A nanobody against a helix-turn-helix regulator from Rhizobiaceae

A surface that mixes charged and nonpolar groups poses a problem for any binder: it must cover hydrocarbon without stranding a charge away from water. The site considered here, on a helix-turn-helix transcriptional regulator from Rhizobiaceae, is of this kind, with lysine, arginine and glutamate set among small nonpolar residues on helices and their adjoining loops.

The target sequence is: MENEHALTLWRKSHKPKAVTQAALGKALGISRWYVNRLETGNRTPSFDLAMKIERVTGGEVKARDFAKSEEAEQ

The starting nanobody is: QVQLQESGGGLVQAGGSLRLSCVASGRISSDDFLVWFRQAPGKERKFVAAIMEIYERYAESVKGRFTISRDNAKNTVHLQMNSLKPEDTAVYYCHSFDAAGNKDYWGKGTQVTVSS

Predicted structure:
Amino acid sequence: MENEHALTLWRKSHKPKAVTQAALGKALGISRWYVNRLETGNRTPSFDLAMKIERVTGGEVKARDFAKSEEAEQ
Amino acid sequence: QVQLQESGGGLVQAGGSLRLSCVASGRISSDDFLVWFRQAPGKERKFVAAIMEIYERYAESVKGRFTISRDNAKNTVHLQMNSLKPEDTAVYYCHSFDAAGNKDYWGKGTQVTVSS
Repeated sequence: MENEHALTLWRKSHKPKAVTQAALGKALGISRWYVNRLETGNRTPSFDLAMKIERVTGGEVKARDFAKSEEAEQ
Repeated sequence: QVQLQESGGGLVQAGGSLRLSCVASGRISSDDFLVWFRQAPGKERKFVAAIMEIYERYAESVKGRFTISRDNAKNTVHLQMNSLKPEDTAVYYCHSFDAAGNKDYWGKGTQVTVSS
């Protein structure tokens, strides 16, 4: 099992099934492709988008969950 | 512009039930996440439950006891709280995020007090 992004884990914690990347993209006003790139670390969101994600997830996924991939381990 | 109004709070004995309602003034999309948070005195606001379309998410501490539901025709979200415990005592807040308009909406909160 790979180390999944906080946003991926958040989507998978829903019932009856995981929120799809498409459904999350619709809620954020971005494409499902963009959601995928955020979750795989292939793109860092703008500050404005990071704050939207924080609001949509009720504070469970924070801006630092996207910005810290290149910093010191842990 | 949307305004959120919570209701249904009150004093209840442990083991009892309450049903909170959050009514939105204005249109909210079925694609928007509607979230209940709670804040106990002296503590930070914490996630309780969320609903979007068919998707529901619950804090671990409330799973099996609380059920979130939505009536889009009435722009209302409900939180059915069963098997209440003293640790559920808090002000409960309703929150909505409108991604199209990029706007957050918060209710003023409703007090829930669970006595032993």

Residues are numbered sequentially along each chain, not by an antibody scheme, and CDR1 to CDR3 are the nanobody's binding loops. Each variant is made from the parent sequence, meaning the best design so far, and compared with it. All structures and binding changes are predictions of a computational model, not observations.

The first variant combines Arg57Tyr in CDR2 with Phe97Tyr in CDR3. Arg57 lies against the target's Trp10, Ser13 and His14, hydrogen-bonds to the backbone of Thr57 and forms a salt bridge with Glu60. Phe97 rests on the target's Lys52, Arg55 and Val56. Grafting the pair onto the parent sequence is predicted to loosen its grip. No reliable structure emerges, and although tyrosine cannot keep the salt bridge, neither substitution can be singled out.

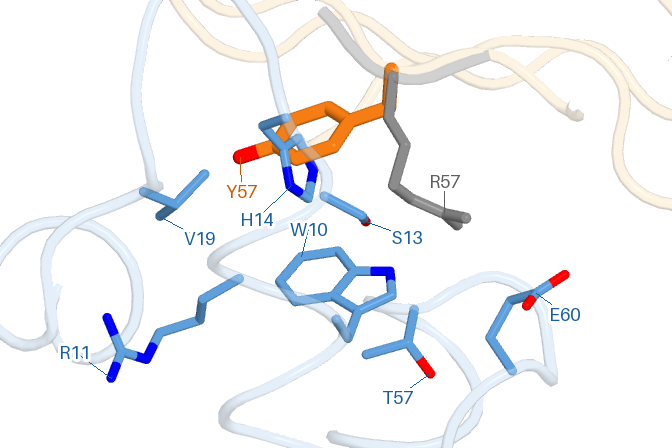
Arg57Tyr laid onto the parent's pose near the target's Trp10, His14 and Glu60, with the old side chain gray, the new one orange and target residues blue. The close-ups each come from a single predicted structure, whose polar contacts are dashed; the text counts only contacts that most of the models share.

Arg57Asn alters the same arginine, which spans the target's Trp10 and Glu60, on its own. It is likely a setback for predicted binding. The model cannot place this variant with confidence, but a short, neutral amide plausibly gives up reach and charge that this parent depends on.

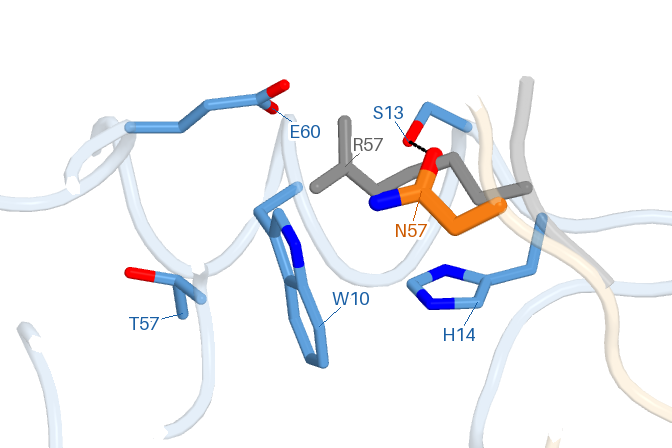
Arg57Asn with the target's Trp10, Ser13, His14 and Glu60.

Ile54Pro and Tyr55Asp come together in CDR2, where Ile54 touches the target's Pro16 and Tyr55 covers His14, Lys17, Ala18 and Val19. Applied to the parent sequence, they disfavor binding in the model, and the arrangement of the complex becomes uncertain. Proline restricts the backbone and aspartate replaces a broad ring with a small charge, so either could be responsible.

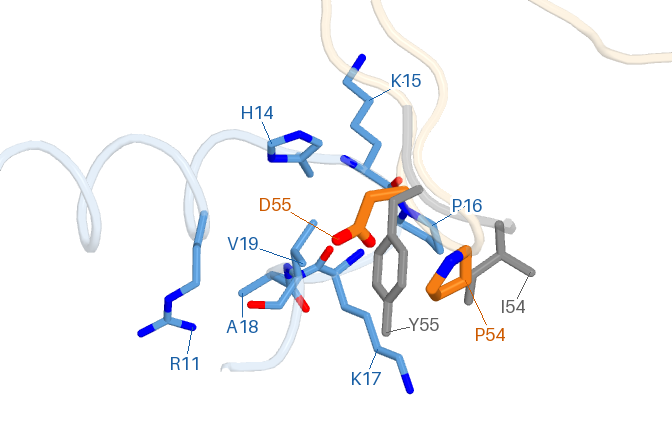
Ile54Pro and Tyr55Asp laid onto the parent's pose beside the target's loop from His14 to Val19.

Phe97Val and Asn102Asp both lie in CDR3. Phe97 meets the target's Lys52, Arg55 and Val56, while Asn102 touches Lys52 and hydrogen-bonds to Arg55. For this variant, predicted binding deteriorates, and no dependable geometry results. A carboxylate might seem suited to these basic neighbors, but its effect cannot be separated from the loss of the ring.

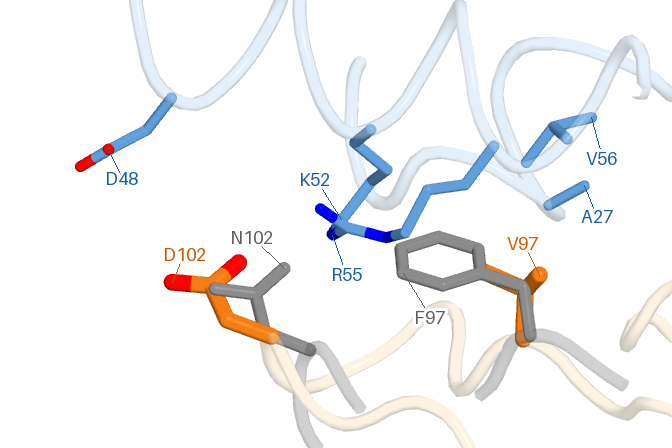
Phe97Val and Asn102Asp near the target's Lys52, Arg55 and Val56.

The next variant pairs Phe33Thr in CDR1 with Glu53Met in CDR2. Phe33 sits against the target's Trp10, Ala27 and Val56, whereas Glu53 has no lasting contact. Grafting both onto the parent sequence improves its predicted grip, and they are carried forward. Thr33 touches the target's Val56 and hydrogen-bonds to its backbone, and Met53 lies on Ala23 and Lys26. The binder's Met52 shifts from the target's Ala23 to Val19 and Ala27, and its Arg57 leaves Ser13. Methionine may suit the hydrocarbon stem of the lysine, though the credit belongs to the pair.

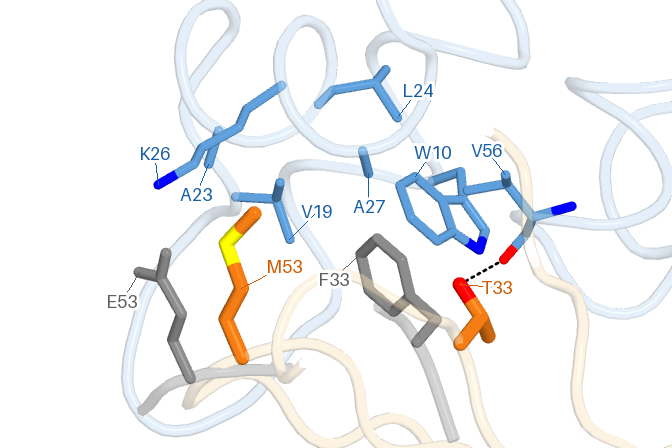
Phe33Thr and Glu53Met with the target's Ala23, Lys26, Ala27 and Val56.

Glu56Phe changes a CDR2 residue whose backbone hydrogen-bonds to that of the target's Lys15. It is likely a wash for computed binding and is not kept. The bond survives and the ring settles against the target's Lys15 and Pro16, while the binder's Met52 loses the target's Ala27. A main-chain bond can evidently accommodate quite different side chains.

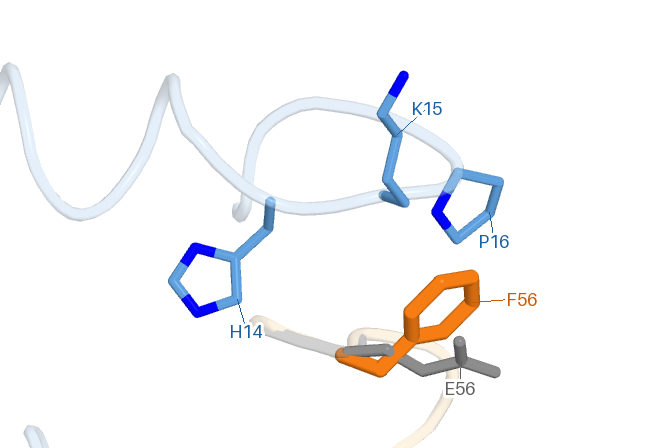
Glu56Phe beside the target's His14, Lys15 and Pro16.

Ala100Leu enlarges a CDR3 residue that has no steady contact with the target. Applied to the parent sequence, it favors binding in the model and is retained. Leu100 only grazes the target's Lys26, Ala27, Leu28 and Gly29, while the binder's Ala99 now rests on Leu28. Extra nonpolar cover at this helix end may help, but such light contacts explain the gain only in part.

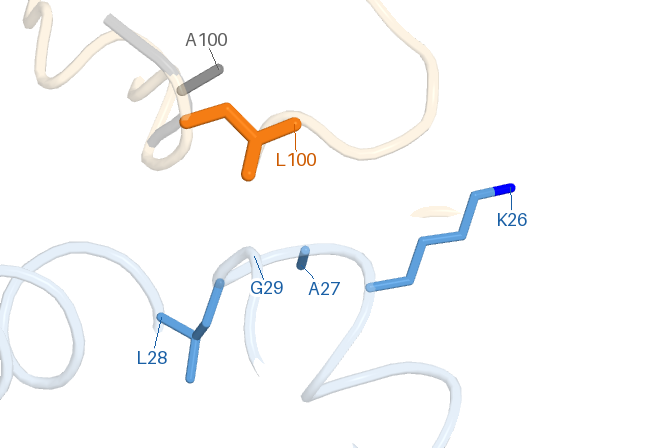
Ala100Leu near the target's Lys26, Ala27, Leu28 and Gly29.

Leu100Ile moves the branch point of that lightly touching side chain. For this variant, predicted binding persists essentially unchanged, so leucine stays. Ile100 leans on the target's Gly29, and the equivalence suggests that nonpolar bulk matters here more than exact shape.

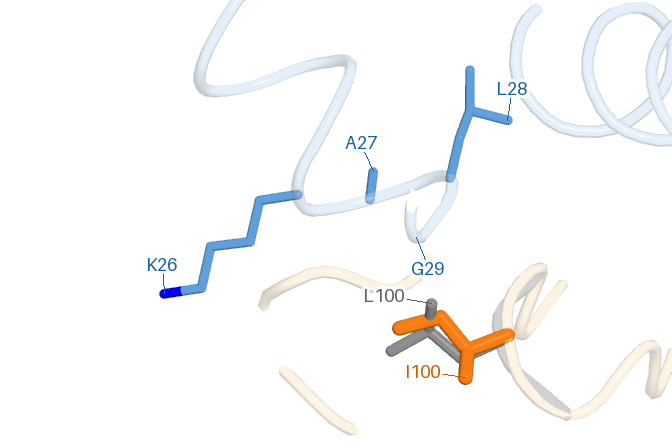
Leu100Ile beside the target's stretch from Lys26 to Gly29.

Met52Leu acts on the CDR2 residue lying against the target's Val19 and Ala27. Grafting it onto the parent sequence improves the modelled grip, and it is adopted. Leu52 keeps only Ala27, while the binder's framework residue Phe47 gains the target's Gly58. A shorter, less flexible side chain may let the nanobody seat better, although the contacts do not establish this.

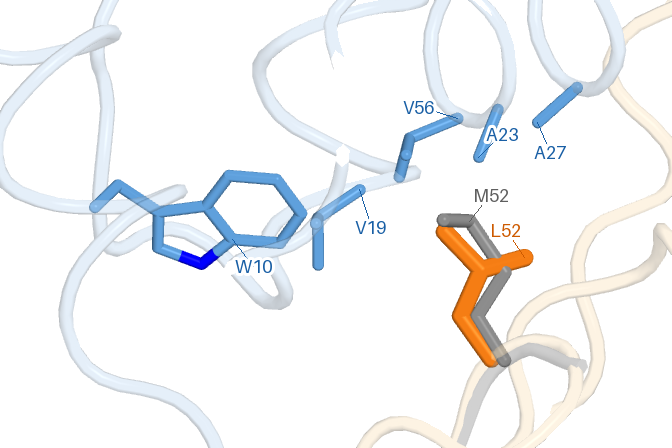
Met52Leu with the target's Val19, Ala23 and Ala27.

Tyr55Leu replaces the ring that now spans the target's His14, Lys17, Ala18, Val19 and Ala23. It is likely a major setback for predicted binding, and the model finds no convincing placement. Together with the earlier aspartate-containing variant, this suggests that the target's loop needs a broad, flat partner and that hydrophobicity alone is insufficient.

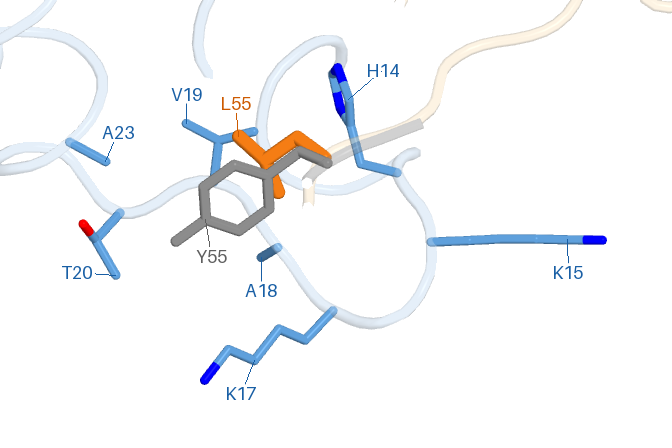
Tyr55Leu laid onto the parent's pose near the target's His14, Lys17, Ala18, Val19 and Ala23.

Asp31Leu removes a CDR1 carboxylate that lies against the target's Lys26 and forms a salt bridge with it. Applied to the parent sequence, it strongly disfavors binding in the model. With no trustworthy structure, the lost charge cannot be distinguished from a poor fit of leucine itself.

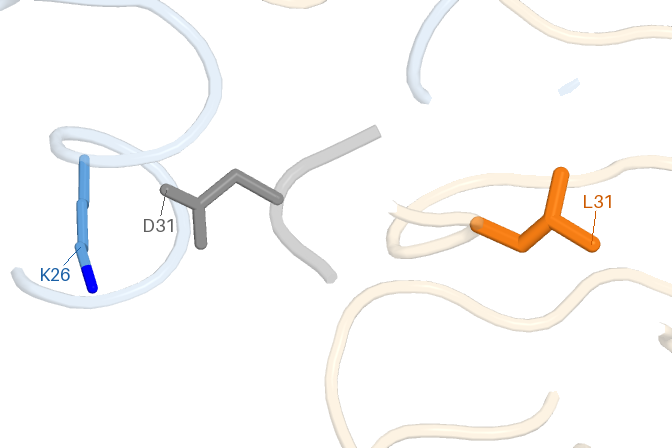
Asp31Leu laid onto the parent's pose beside the target's Lys26.

Glu56Gly strips the side chain from the residue that pairs, backbone to backbone, with the target's Lys15. For this variant, predicted binding deteriorates sharply and the docking is unresolved. Since phenylalanine is tolerated here, the missing charge is an unlikely cause. More probably, glycine loosens the backbone that has to present the hydrogen bond.

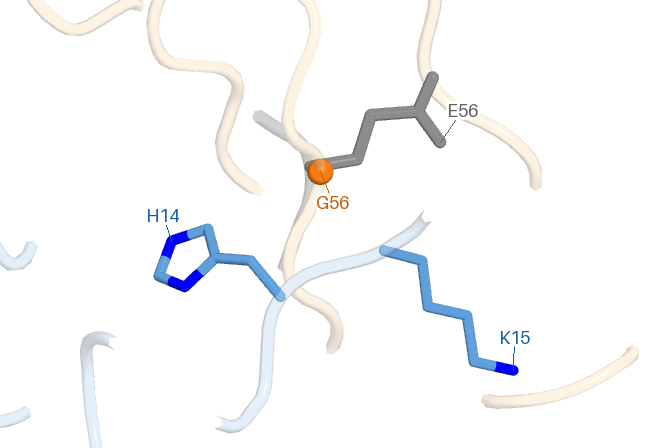
Glu56Gly beside the target's His14 and Lys15.

Val35Ala in CDR1 accompanies Asp104Glu in CDR3. In this parent Val35 touches the target's Gly58, and Asp104 forms a salt bridge with Arg55. Grafting both onto the parent sequence improves its predicted grip, and both are kept. Glu104 preserves the bridge, Ala35 makes no steady contact, and the binder's Leu100 settles on the target's Ala27. Meanwhile the binder's Thr33 loses the target's Val56, and its Phe47 loses Gly58. The longer acid may reach the arginine more comfortably, but neither substitution is isolated and the contacts do not clearly account for the gain.

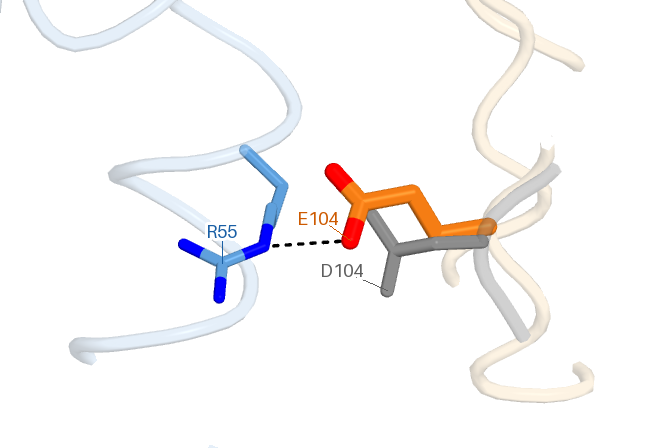
Asp104Glu with the target's Arg55.

Phe97Tyr now appears alone, adding a hydroxyl to the ring that rests on the target's Lys52, Arg55 and Val56. It is likely a wash for computed binding and is not retained. Tyr97 keeps the same partners, which suggests that the ring does the work. It also casts suspicion on Arg57Tyr in the first variant, although that parent was different.

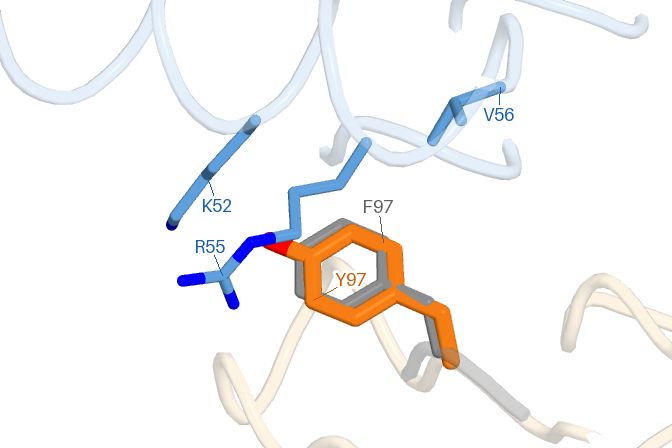
Phe97Tyr against the target's Lys52, Arg55 and Val56.

Asp31Val is next combined with Arg57Asn. Asp31 pairs with the target's Lys26, while Arg57 touches Trp10 and His14, bonds to the Thr57 backbone and pairs with Glu60. Applied to the parent sequence, the combination is about binding-neutral in the model and is set aside. Val31 lies on the target's Lys26 and Ala27, and Asn57 hydrogen-bonds to Ser13 and touches His14. The binder's Leu100 also gains the target's Leu28. Both salt bridges are gone, so the earlier cost of Arg57Asn seems to depend on the surrounding sequence.

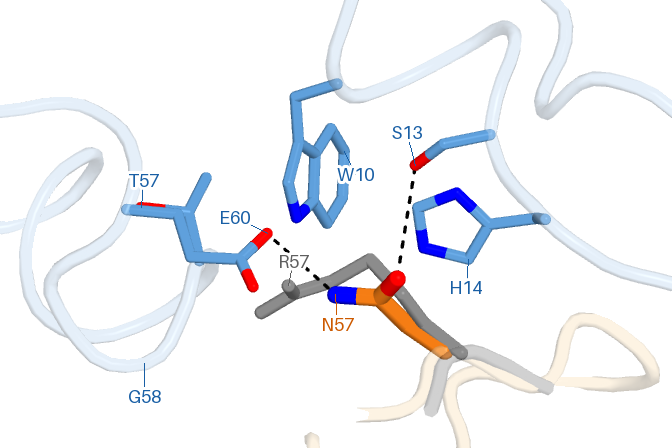
Arg57Asn with the target's Ser13, His14 and Glu60.

Asp31Val alone separates the change opposite the target's Lys26 from that at position 57. For this variant, predicted binding persists about unchanged, and aspartate stays. Val31 again contacts the target's Lys26 and Ala27, and Leu100 again reaches Leu28. Compact nonpolar packing can apparently replace this salt bridge, so the penalty for leucine more likely reflects its size or shape.

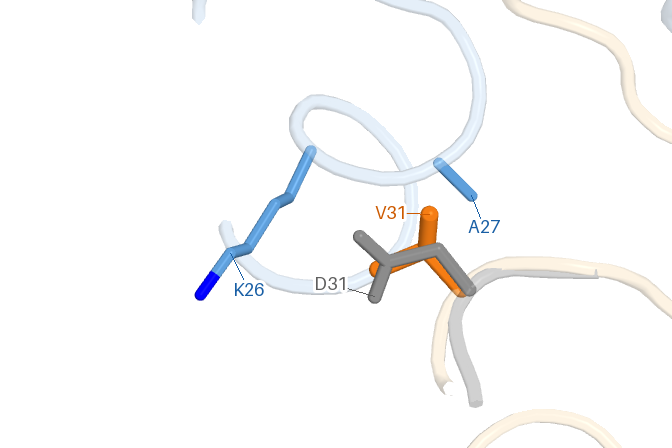
Asp31Val beside the target's Lys26 and Ala27.

Glu56Asp and Arg57Phe alter neighbors in CDR2, one bonded to the target's Lys15 backbone, the other engaging Trp10, His14, Thr57 and Glu60. Grafting them onto the parent sequence is predicted to loosen its grip greatly, and they are dropped. Asp56 keeps the backbone bond, and Phe57 lies on the target's Trp10, His14 and Thr57 without arginine's polar bonds. The binder's Phe47 regains the target's Gly58, while its Leu100 loses Ala27. Position 57 may need a hydrogen-bonding group, which asparagine supplies and phenylalanine lacks, but aspartate could share the blame.

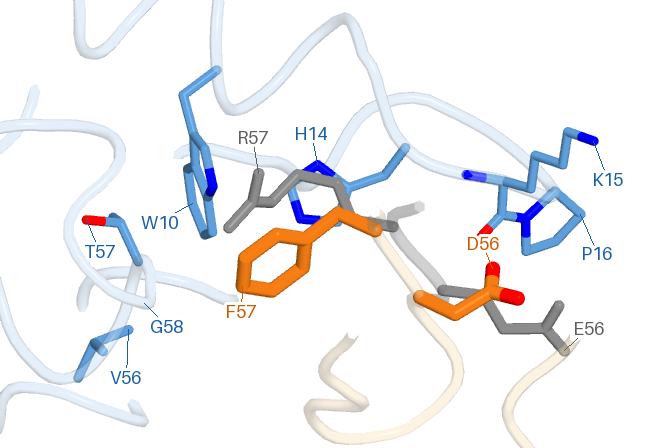
Glu56Asp and Arg57Phe near the target's Trp10, His14, Lys15 and Thr57.

The best design carries Phe33Thr, Val35Ala, Met52Leu, Glu53Met, Ala100Leu and Asp104Glu. It is predicted to bind far better than the start, and its interface is modelled with confidence.

Its sequence is: QVQLQESGGGLVQAGGSLRLSCVASGRISSDDTLAWFRQAPGKERKFVAAILMIYERYAESVKGRFTISRDNAKNTVHLQMNSLKPEDTAVYYCHSFDALGNKEYWGKGTQVTVSS

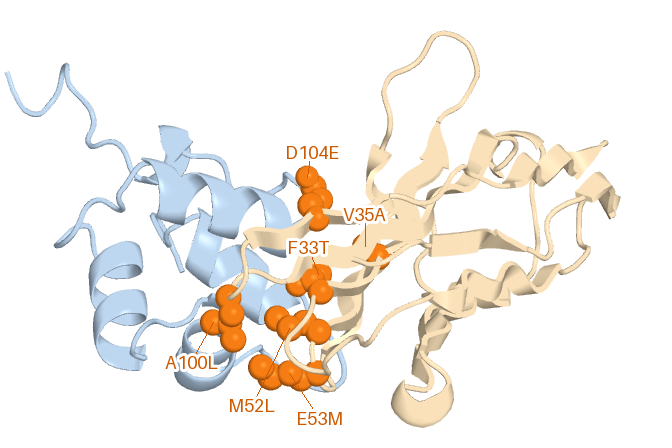
The final complex, with the target pale blue, the binder pale orange and side chains that differ from the start as orange spheres.

The predictions favor a binder that lays aromatic rings on two patches: Tyr55 across the target's loop from His14 to Val19, and phenylalanine or tyrosine at 97 over Lys52, Arg55 and Val56. The target's helix from Ala23 to Leu28 suits aliphatic cover, supplied by the binder's Leu52, Met53, Ala99 and leucine or isoleucine at 100. Position 56 holds the target's Lys15 through its backbone and accepts glutamate or phenylalanine.

Among the polar contacts, the favored design keeps an acid at 104 facing the target's Arg55. Arginine at 57, facing the target's Glu60, is the best-supported choice, with asparagine tolerated only in a later background. Position 31 takes aspartate or valine against the target's Lys26. The predictions argue against leucine at 31 or 55 and glycine at 56 and, less certainly because they appear only in pairs, against an aromatic ring at 57 or a small residue at 97.